Fitting a minibinder to a thioredoxin domain-containing protein

How do you grip a surface where acidic and basic side chains lie among aromatic rings and exposed backbone? Water already serves the polar groups well, so a binder that covers them has to offer something in return. That is the problem posed by our target, a thioredoxin domain-containing protein from the flowering plant group Mesangiospermae.

Here is the target: MEGNFDGEKPKKDLEGMMDLNNHHGHLKTASSDQNHKDILLQIKSSKIPAVINYGASWCGVCNQILPAFCKLSNNFPKLSFIYADIDECPETTQHIRYTPTFHFYRDGERVDEMFGAGEERLHDRLWLHS

And here is the starting design, a helical minibinder of 88 residues: QKLSEEEKEAIKEYLRELDEKVEIILQPGADPEEAIEEAEKLLKIAEEKPEYALAIASMLALKYPLSEEVRKELNEIVDPIIRIAREQ

Computed backbone of the complex, before any changes:
Amino acid sequence: MEGNFDGEKPKKDLEGMMDLNNHHGHLKTASSDQNHKDILLQIKSSKIPAVINYGASWCGVCNQILPAFCKLSNNFPKLSFIYADIDECPETTQHIRYTPTFHFYRDGERVDEMFGAGEERLHDRLWLHS
Amino acid sequence: QKLSEEEKEAIKEYLRELDEKVEIILQPGADPEEAIEEAEKLLKIAEEKPEYALAIASMLALKYPLSEEVRKELNEIVDPIIRIAREQ
Repeated sequence: MEGNFDGEKPKKDLEGMMDLNNHHGHLKTASSDQNHKDILLQIKSSKIPAVINYGASWCGVCNQILPAFCKLSNNFPKLSFIYADIDECPETTQHIRYTPTFHFYRDGERVDEMFGAGEERLHDRLWLHS
Repeated sequence: QKLSEEEKEAIKEYLRELDEKVEIILQPGADPEEAIEEAEKLLKIAEEKPEYALAIASMLALKYPLSEEVRKELNEIVDPIIRIAREQ
């Protein structure tokens, strides 16, 4: 799995994440509120289109869609794909009340959101904003 | 596909009218029930005239202050519009 094993539940999910890095995707992880703020600033300044997947380790559907999220980054190489765990970013993700929630950015601004999981729904919205 | 200048202008005007209606529906302070009803009408338009589905989906992707519950319900109406657009 991604070179780093999680200590947790998803040995297999993070092997998909080891493979997330191996599936040739460019997934960034927001592992703190500061990191999350830095990523948002990078999106704003670079204007590179981006999608942020807000999830949580206790959220089963979040863990189930995460491999598909990483695989989809191969289909959309011009978008930056970010995963943010809301419990690791508690101050800057207080507004996230459903998991998973996906935020889509274009030209430095948030242009869409998707509530809940669904690989085809996610693909459709990535297509729309690509 | 060859469109006359008159046909191109009519399409632009229709799209502008759609955009104006969407902006009214999604403005801060819009009545949530009315916003949902109008979004459902836009889904019917996308089903009947799939060539407008991409424009409609793009307009409805804009986010304005509505309650999170309403935005979640709008998600469910917009998802099929995007699918129609993608299938064109």

The site spans a strand from R110 to F115, a helix including E120 to L128, and a loop bearing R97 and Y98. The binder meets it with helix 4 and part of helix 3. We compare each mutant with the parent, meaning the best design so far, and every mutation is in the binder. All structures and binding effects here are computed, not measured, and may be mistaken.

We begin with Y64R, at a loop tyrosine that has no stable contact with the target. The mutation leaves the predicted hold looser than the parent's. The arginine finds no steady partner either, so the contacts don't explain the loss.

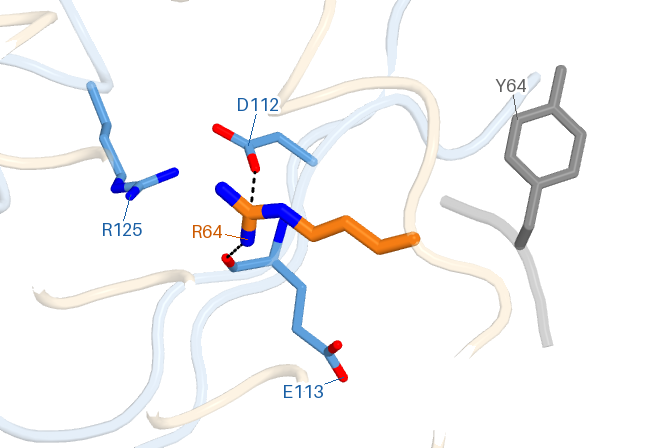
Y64R with target D112, E113 and R125; in close-ups the old side chain is gray, the new one orange and target residues blue. Throughout, dashed lines are the polar contacts of just the one model drawn; the text follows the consensus of the predictions, so the two can differ.

E38L replaces a helix 2 glutamate that makes no lasting contact with the target. On the prediction, I'd call it a heavy loser for binding. Leucine also stays out of the interface. An effect on the binder's own fold is possible, but the contacts offer no explanation.

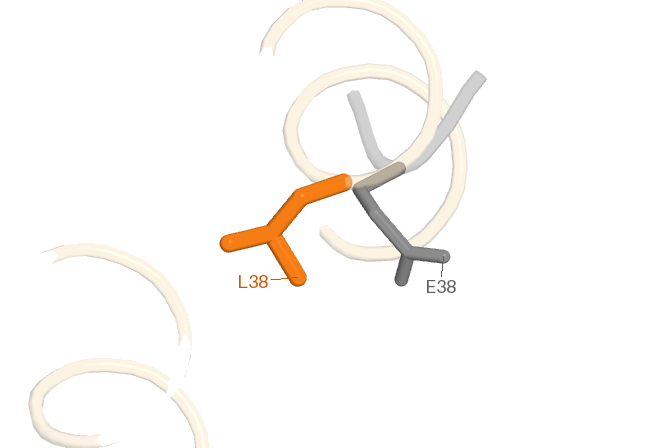
E38L, with the old binder laid onto the new pose and no target residue near enough to draw.

Now D79Q, in helix 4, where the aspartate lies against target R121 and forms salt bridges with R121 and R125. This mutant is predicted to bind far less strongly than the parent, and it cannot be placed reliably on the target. Glutamine can hydrogen bond but has no charge, which those arginines probably need.

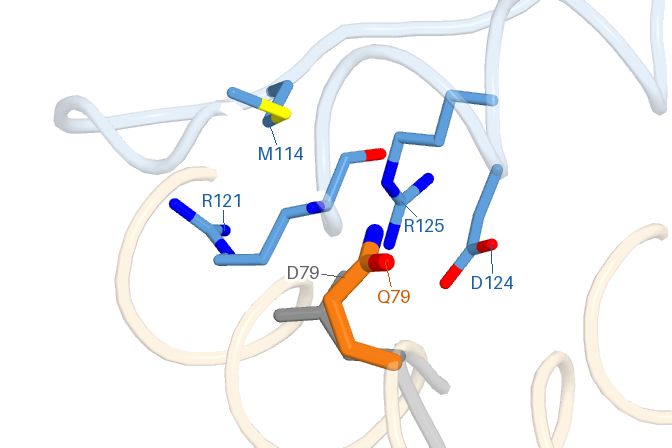
D79Q laid onto the parent's pose, with target M114, R121, D124 and R125.

Farther along that helix is R86M. The arginine rests against target H123, D124 and W127, with a hydrogen bond to H123 and a salt bridge to D124. The modelled hold becomes much looser, with no dependable bound arrangement. Methionine keeps a long, flexible chain, so I suspect the missing piece is the charged, hydrogen-bonding tip.

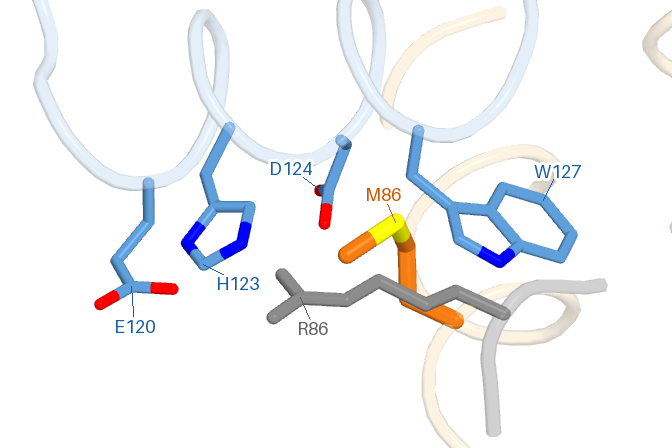
R86M on the parent's pose, beside target E120, H123, D124 and W127.

V78W/R86Y replaces that same arginine along with a helix 4 valine that only grazes target R125. I'd call the pair a big loser for predicted binding. The new contacts are too uncertain to describe. Tyrosine cannot supply the salt bridge and tryptophan may crowd the interface, but we can't separate the effects.

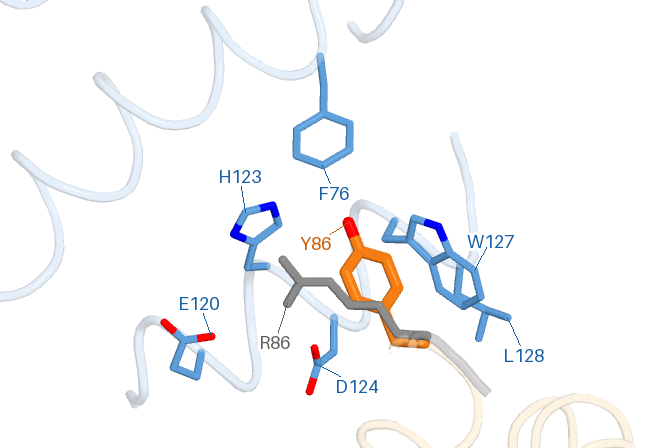
R86Y overlaid on the parent's pose, with target F76, E120, H123, D124, W127 and L128.

In R16K/L54A, the helix 1 arginine has no regular target partner, while the helix 3 leucine leans on target W127. This mutant is predicted to bind more strongly, and it becomes the parent. K16 still has no partner, A54 just brushes target L128, and binder N75 stops packing against target F115. A smaller residue at 54 may let the helices settle more comfortably, though neither mutation is tested alone.

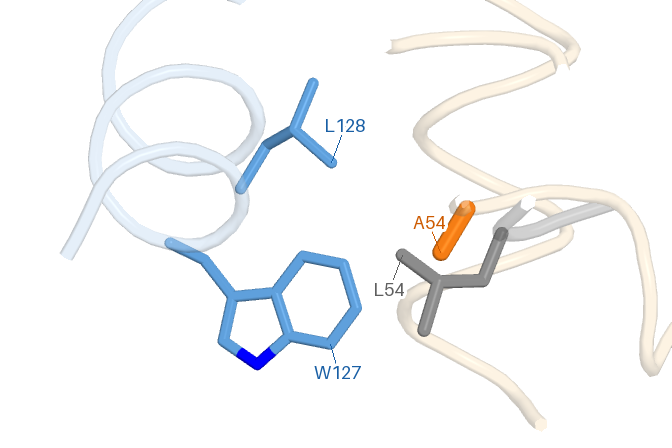
L54A beside target W127 and L128.

With both mutations carried forward, we try A61S, at a helix 3 alanine sitting against target D112. It leaves the predicted hold about as it was. Serine touches the same aspartate, so its hydroxyl seems to fit without adding anything useful. The parent keeps alanine.

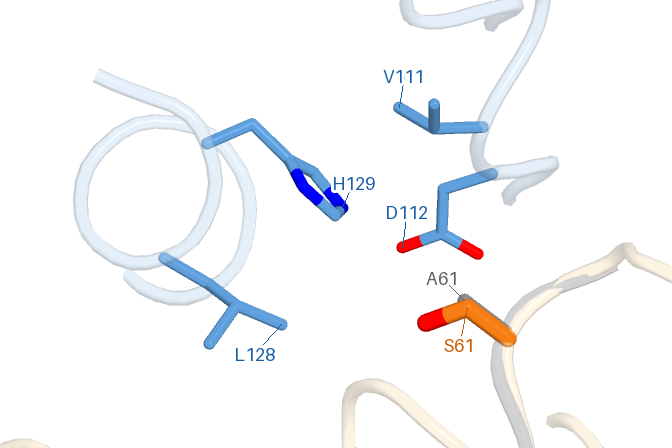
A61S with target V111, D112, L128 and H129.

N75K changes the middle of helix 4. The asparagine hydrogen bonds to the target backbone at E113 and F115 and to target R121, while its own backbone bonds to target R125. By the prediction, I'd call this a severe loser, and no trustworthy placement emerges. An amide both donates and accepts hydrogen bonds. Lysine's side chain only donates, and it probably brings an unwelcome positive charge near the arginines.

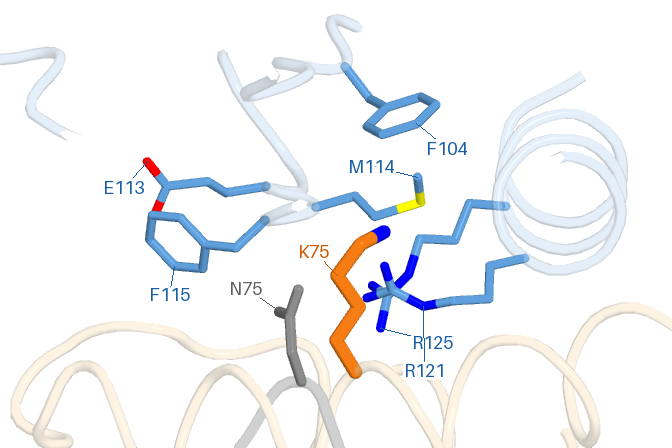
N75K laid onto the parent's pose, among target F104, E113, M114, F115, R121 and R125.

Consider R83W, where the helix 4 arginine lies against target D124 and pairs its charge with E120 and D124. The mutant is expected to bind much more weakly than the parent. Its position on the target is uncertain, but a bulky neutral ring seems a poor partner for this acidic patch.

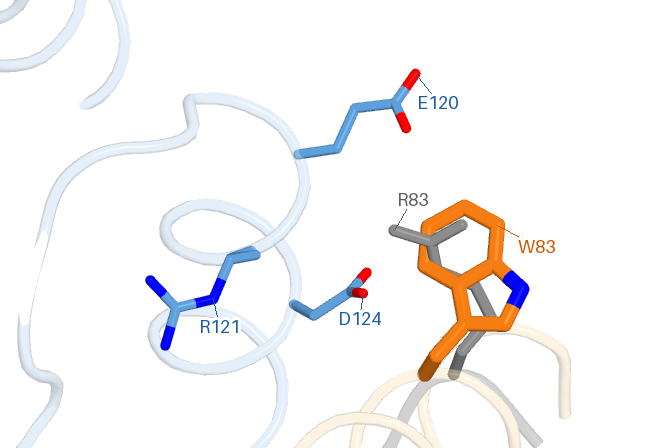
R83W on the parent's pose, with target E120, R121 and D124.

A54V/R83I replaces that arginine again and enlarges the alanine that skims target L128. Together they leave the computed hold far looser, without a convincing bound structure. Losing the salt bridges would account for both mutants at 83, although valine may add a penalty of its own.

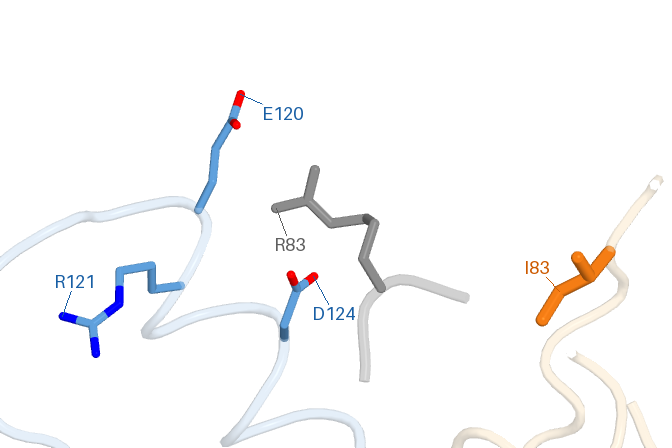
R83I overlaid on the parent's pose, near target E120, R121 and D124.

Back in helix 3, A61Q lengthens the alanine that touches target D112. I'd call it a predicted loser for binding. Glutamine lies against target V111 and H129 instead. Since serine is tolerated here, the likely lesson is that this spot beside the strand suits a small side chain.

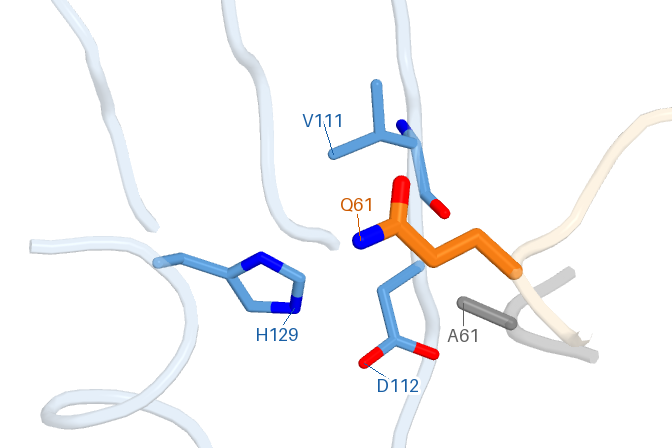
A61Q with target V111, D112 and H129.

K72E reverses the charge of a helix 4 lysine lying across target Y98 and F115. The mutant is modelled as binding less strongly than the parent. Glutamate keeps F115 but loses Y98, and binder E68 loses its own contact with F115. A shorter, acidic side chain probably covers these rings less well than lysine's long hydrocarbon stem.

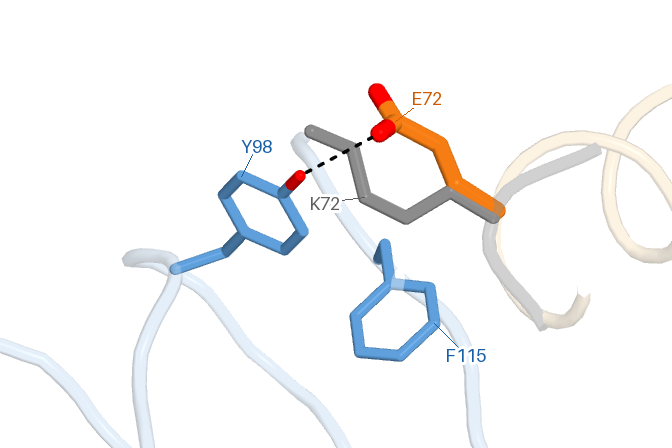
K72E beside target Y98 and F115.

L62S/E68Q changes a helix 3 leucine touching target D112 and a helix 4 glutamate touching target F115. The predicted hold stays much as it was, and we keep neither. S62 barely reaches target V111, while Q68 meets target R97, Y98 and F115. Either both changes matter little or they offset each other.

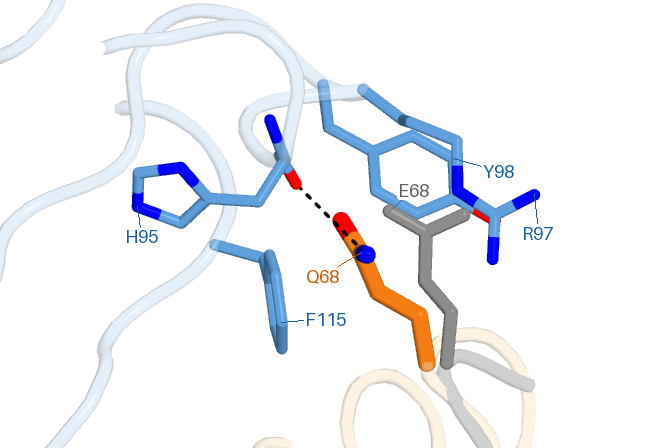
E68Q with target H95, R97, Y98 and F115.

D79S returns to the aspartate that bridges target R121 and R125. I'd call this a major loser in predicted binding, with no reliable docking to inspect. A short neutral residue fares as poorly as the longer glutamine, which points to negative charge as the important feature.

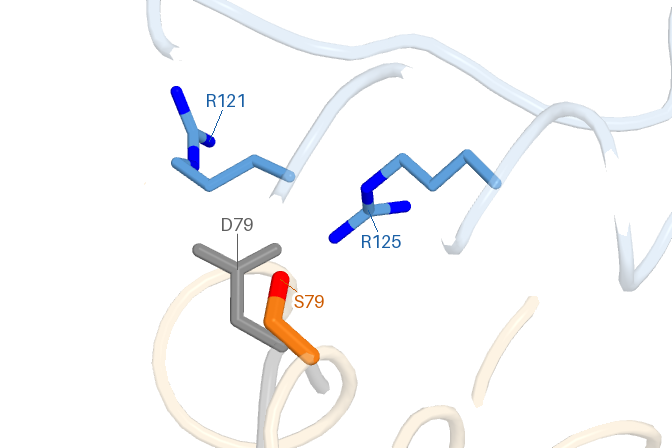
D79S laid onto the parent's pose, with target R121 and R125.

L62H puts a polar ring in place of the leucine next to target D112. This mutant is predicted to bind about as strongly as the parent, which stays unchanged. Histidine rests on target V111, and binder R71 gains packing against target E113. Leucine's contact with D112 appears to be replaceable.

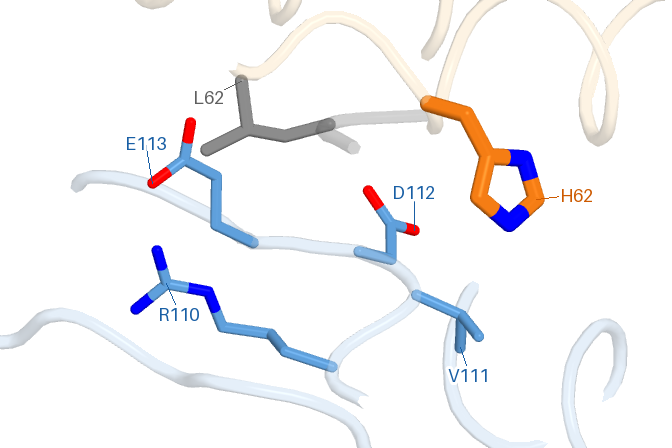
L62H alongside target R110, V111, D112 and E113.

L62V/R71F changes that leucine together with a helix 4 arginine, which forms a salt bridge with target E113 and lies against F115. The pair leaves the modelled hold much looser, and the binding geometry is unresolved. Because position 62 accepts other residues, I suspect the lost salt bridge, but no mutant isolates R71F.

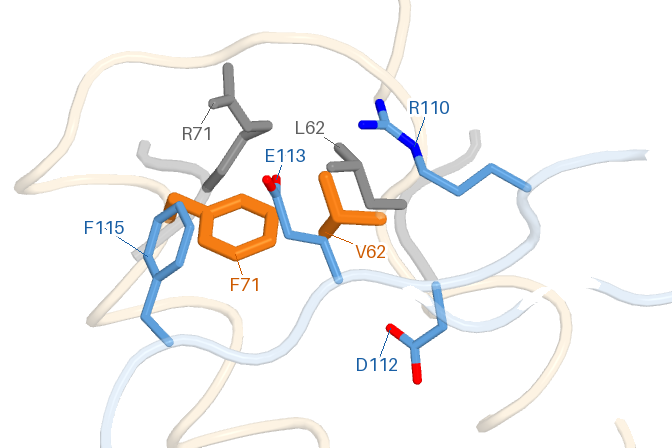
R71F and L62V with target R110, D112, E113 and F115.

N75Q adds a methylene to the asparagine that bonds to the target's strand and arginines. I'd call it a loser for computed binding. Glutamine keeps the hydrogen bonds to target R121 and the F115 backbone, but loses those to E113 and R125. It also packs against F115, and binder E69 gains a hydrogen bond to target Y98. The amide seems to preserve part of the network, while reaching too far to reproduce it all.

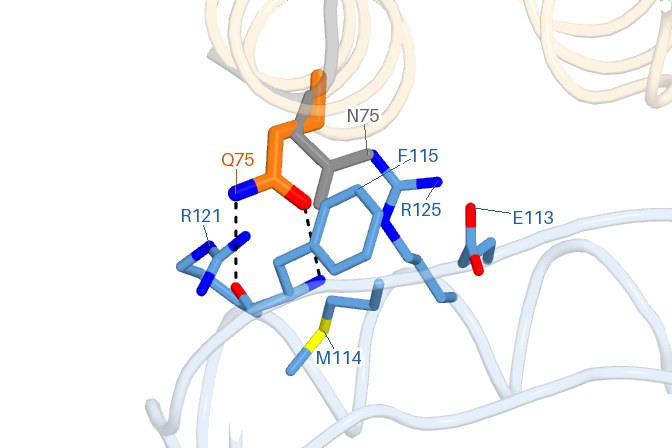
N75Q among target E113, M114, F115, R121 and R125.

L62A trims the leucine beside target D112 to a methyl group. The mutant is predicted to bind more strongly than the parent, and takes its place. Alanine makes only glancing contact with target V111. Removing greasy bulk beside an aspartate may ease the fit. Serine is small too, but it favors a helix less and comes paired with E68Q, which might explain its different result.

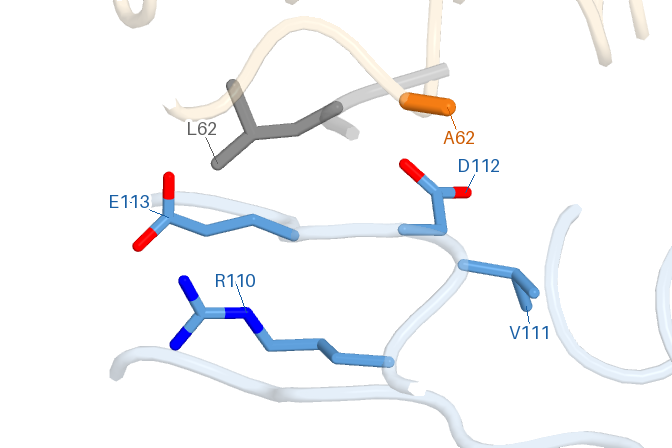
L62A with target R110, V111, D112 and E113.

On that parent, S58R/K72I replaces a helix 3 serine that grazes target L128 and the lysine lying on target Y98 and F115. The expected hold is essentially unchanged, so neither is kept. R58 packs against L128 and hydrogen bonds to its backbone, I72 retains both rings, and binder R71 gains packing against target E113. Hydrocarbon may matter more than positive charge at 72, although R58 could be masking a loss.

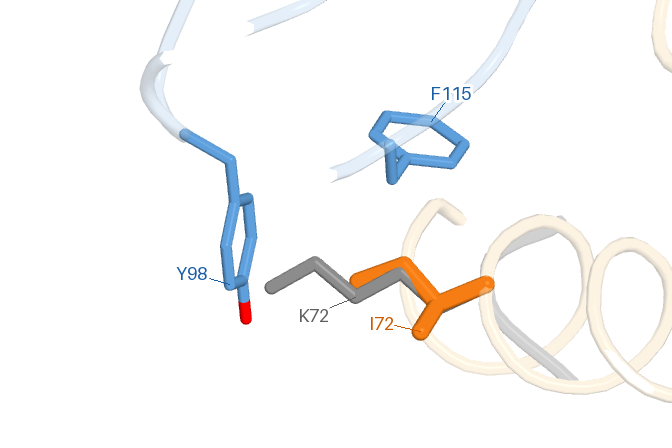
K72I beside target Y98 and F115.

The best design overall is therefore R16K/L54A/L62A, predicted to bind better than the start, with a confidently modelled interface. Its sequence is: QKLSEEEKEAIKEYLKELDEKVEIILQPGADPEEAIEEAEKLLKIAEEKPEYAAAIASMLAAKYPLSEEVRKELNEIVDPIIRIAREQ

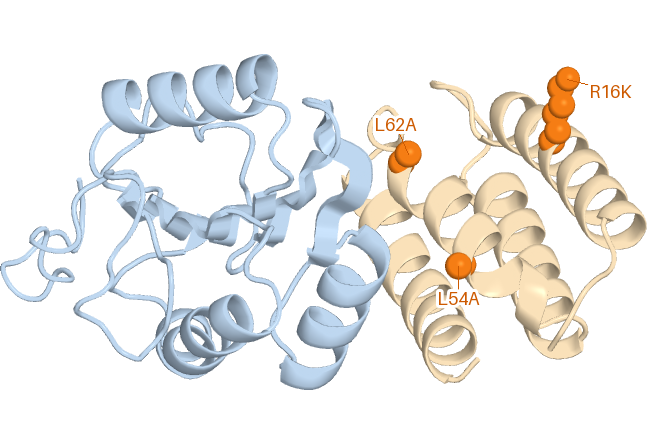
The whole final complex, with the target pale blue, the binder pale orange and side chains that differ from the start as orange spheres.

So what does this target want? The predictions favor a helix 4 that answers its charges: acidic D79 for target R121 and R125, basic R83 and R86 around target D124, and, less certainly, R71 for target E113. At 75 they favor asparagine, whose short amide meets the strand's backbone. Position 72 seems to need enough hydrocarbon to cover target Y98 and F115.

Binder I82 and A85, which are never varied, supply nonpolar contact with target W127, and I82 also covers L128. In the final model, binder Y64 lies along target R110, V111 and D112 and hydrogen bonds to the D112 backbone, a further reason to keep that tyrosine.

On helix 3, the predictions favor small residues: alanine at 62, alanine or serine at 61, and probably alanine at 54. They argue against neutralizing the paired charges, lengthening the side chain at 61 or 75, putting an acid at 72, or assuming that a residue outside the interface, such as binder E38, is free to change.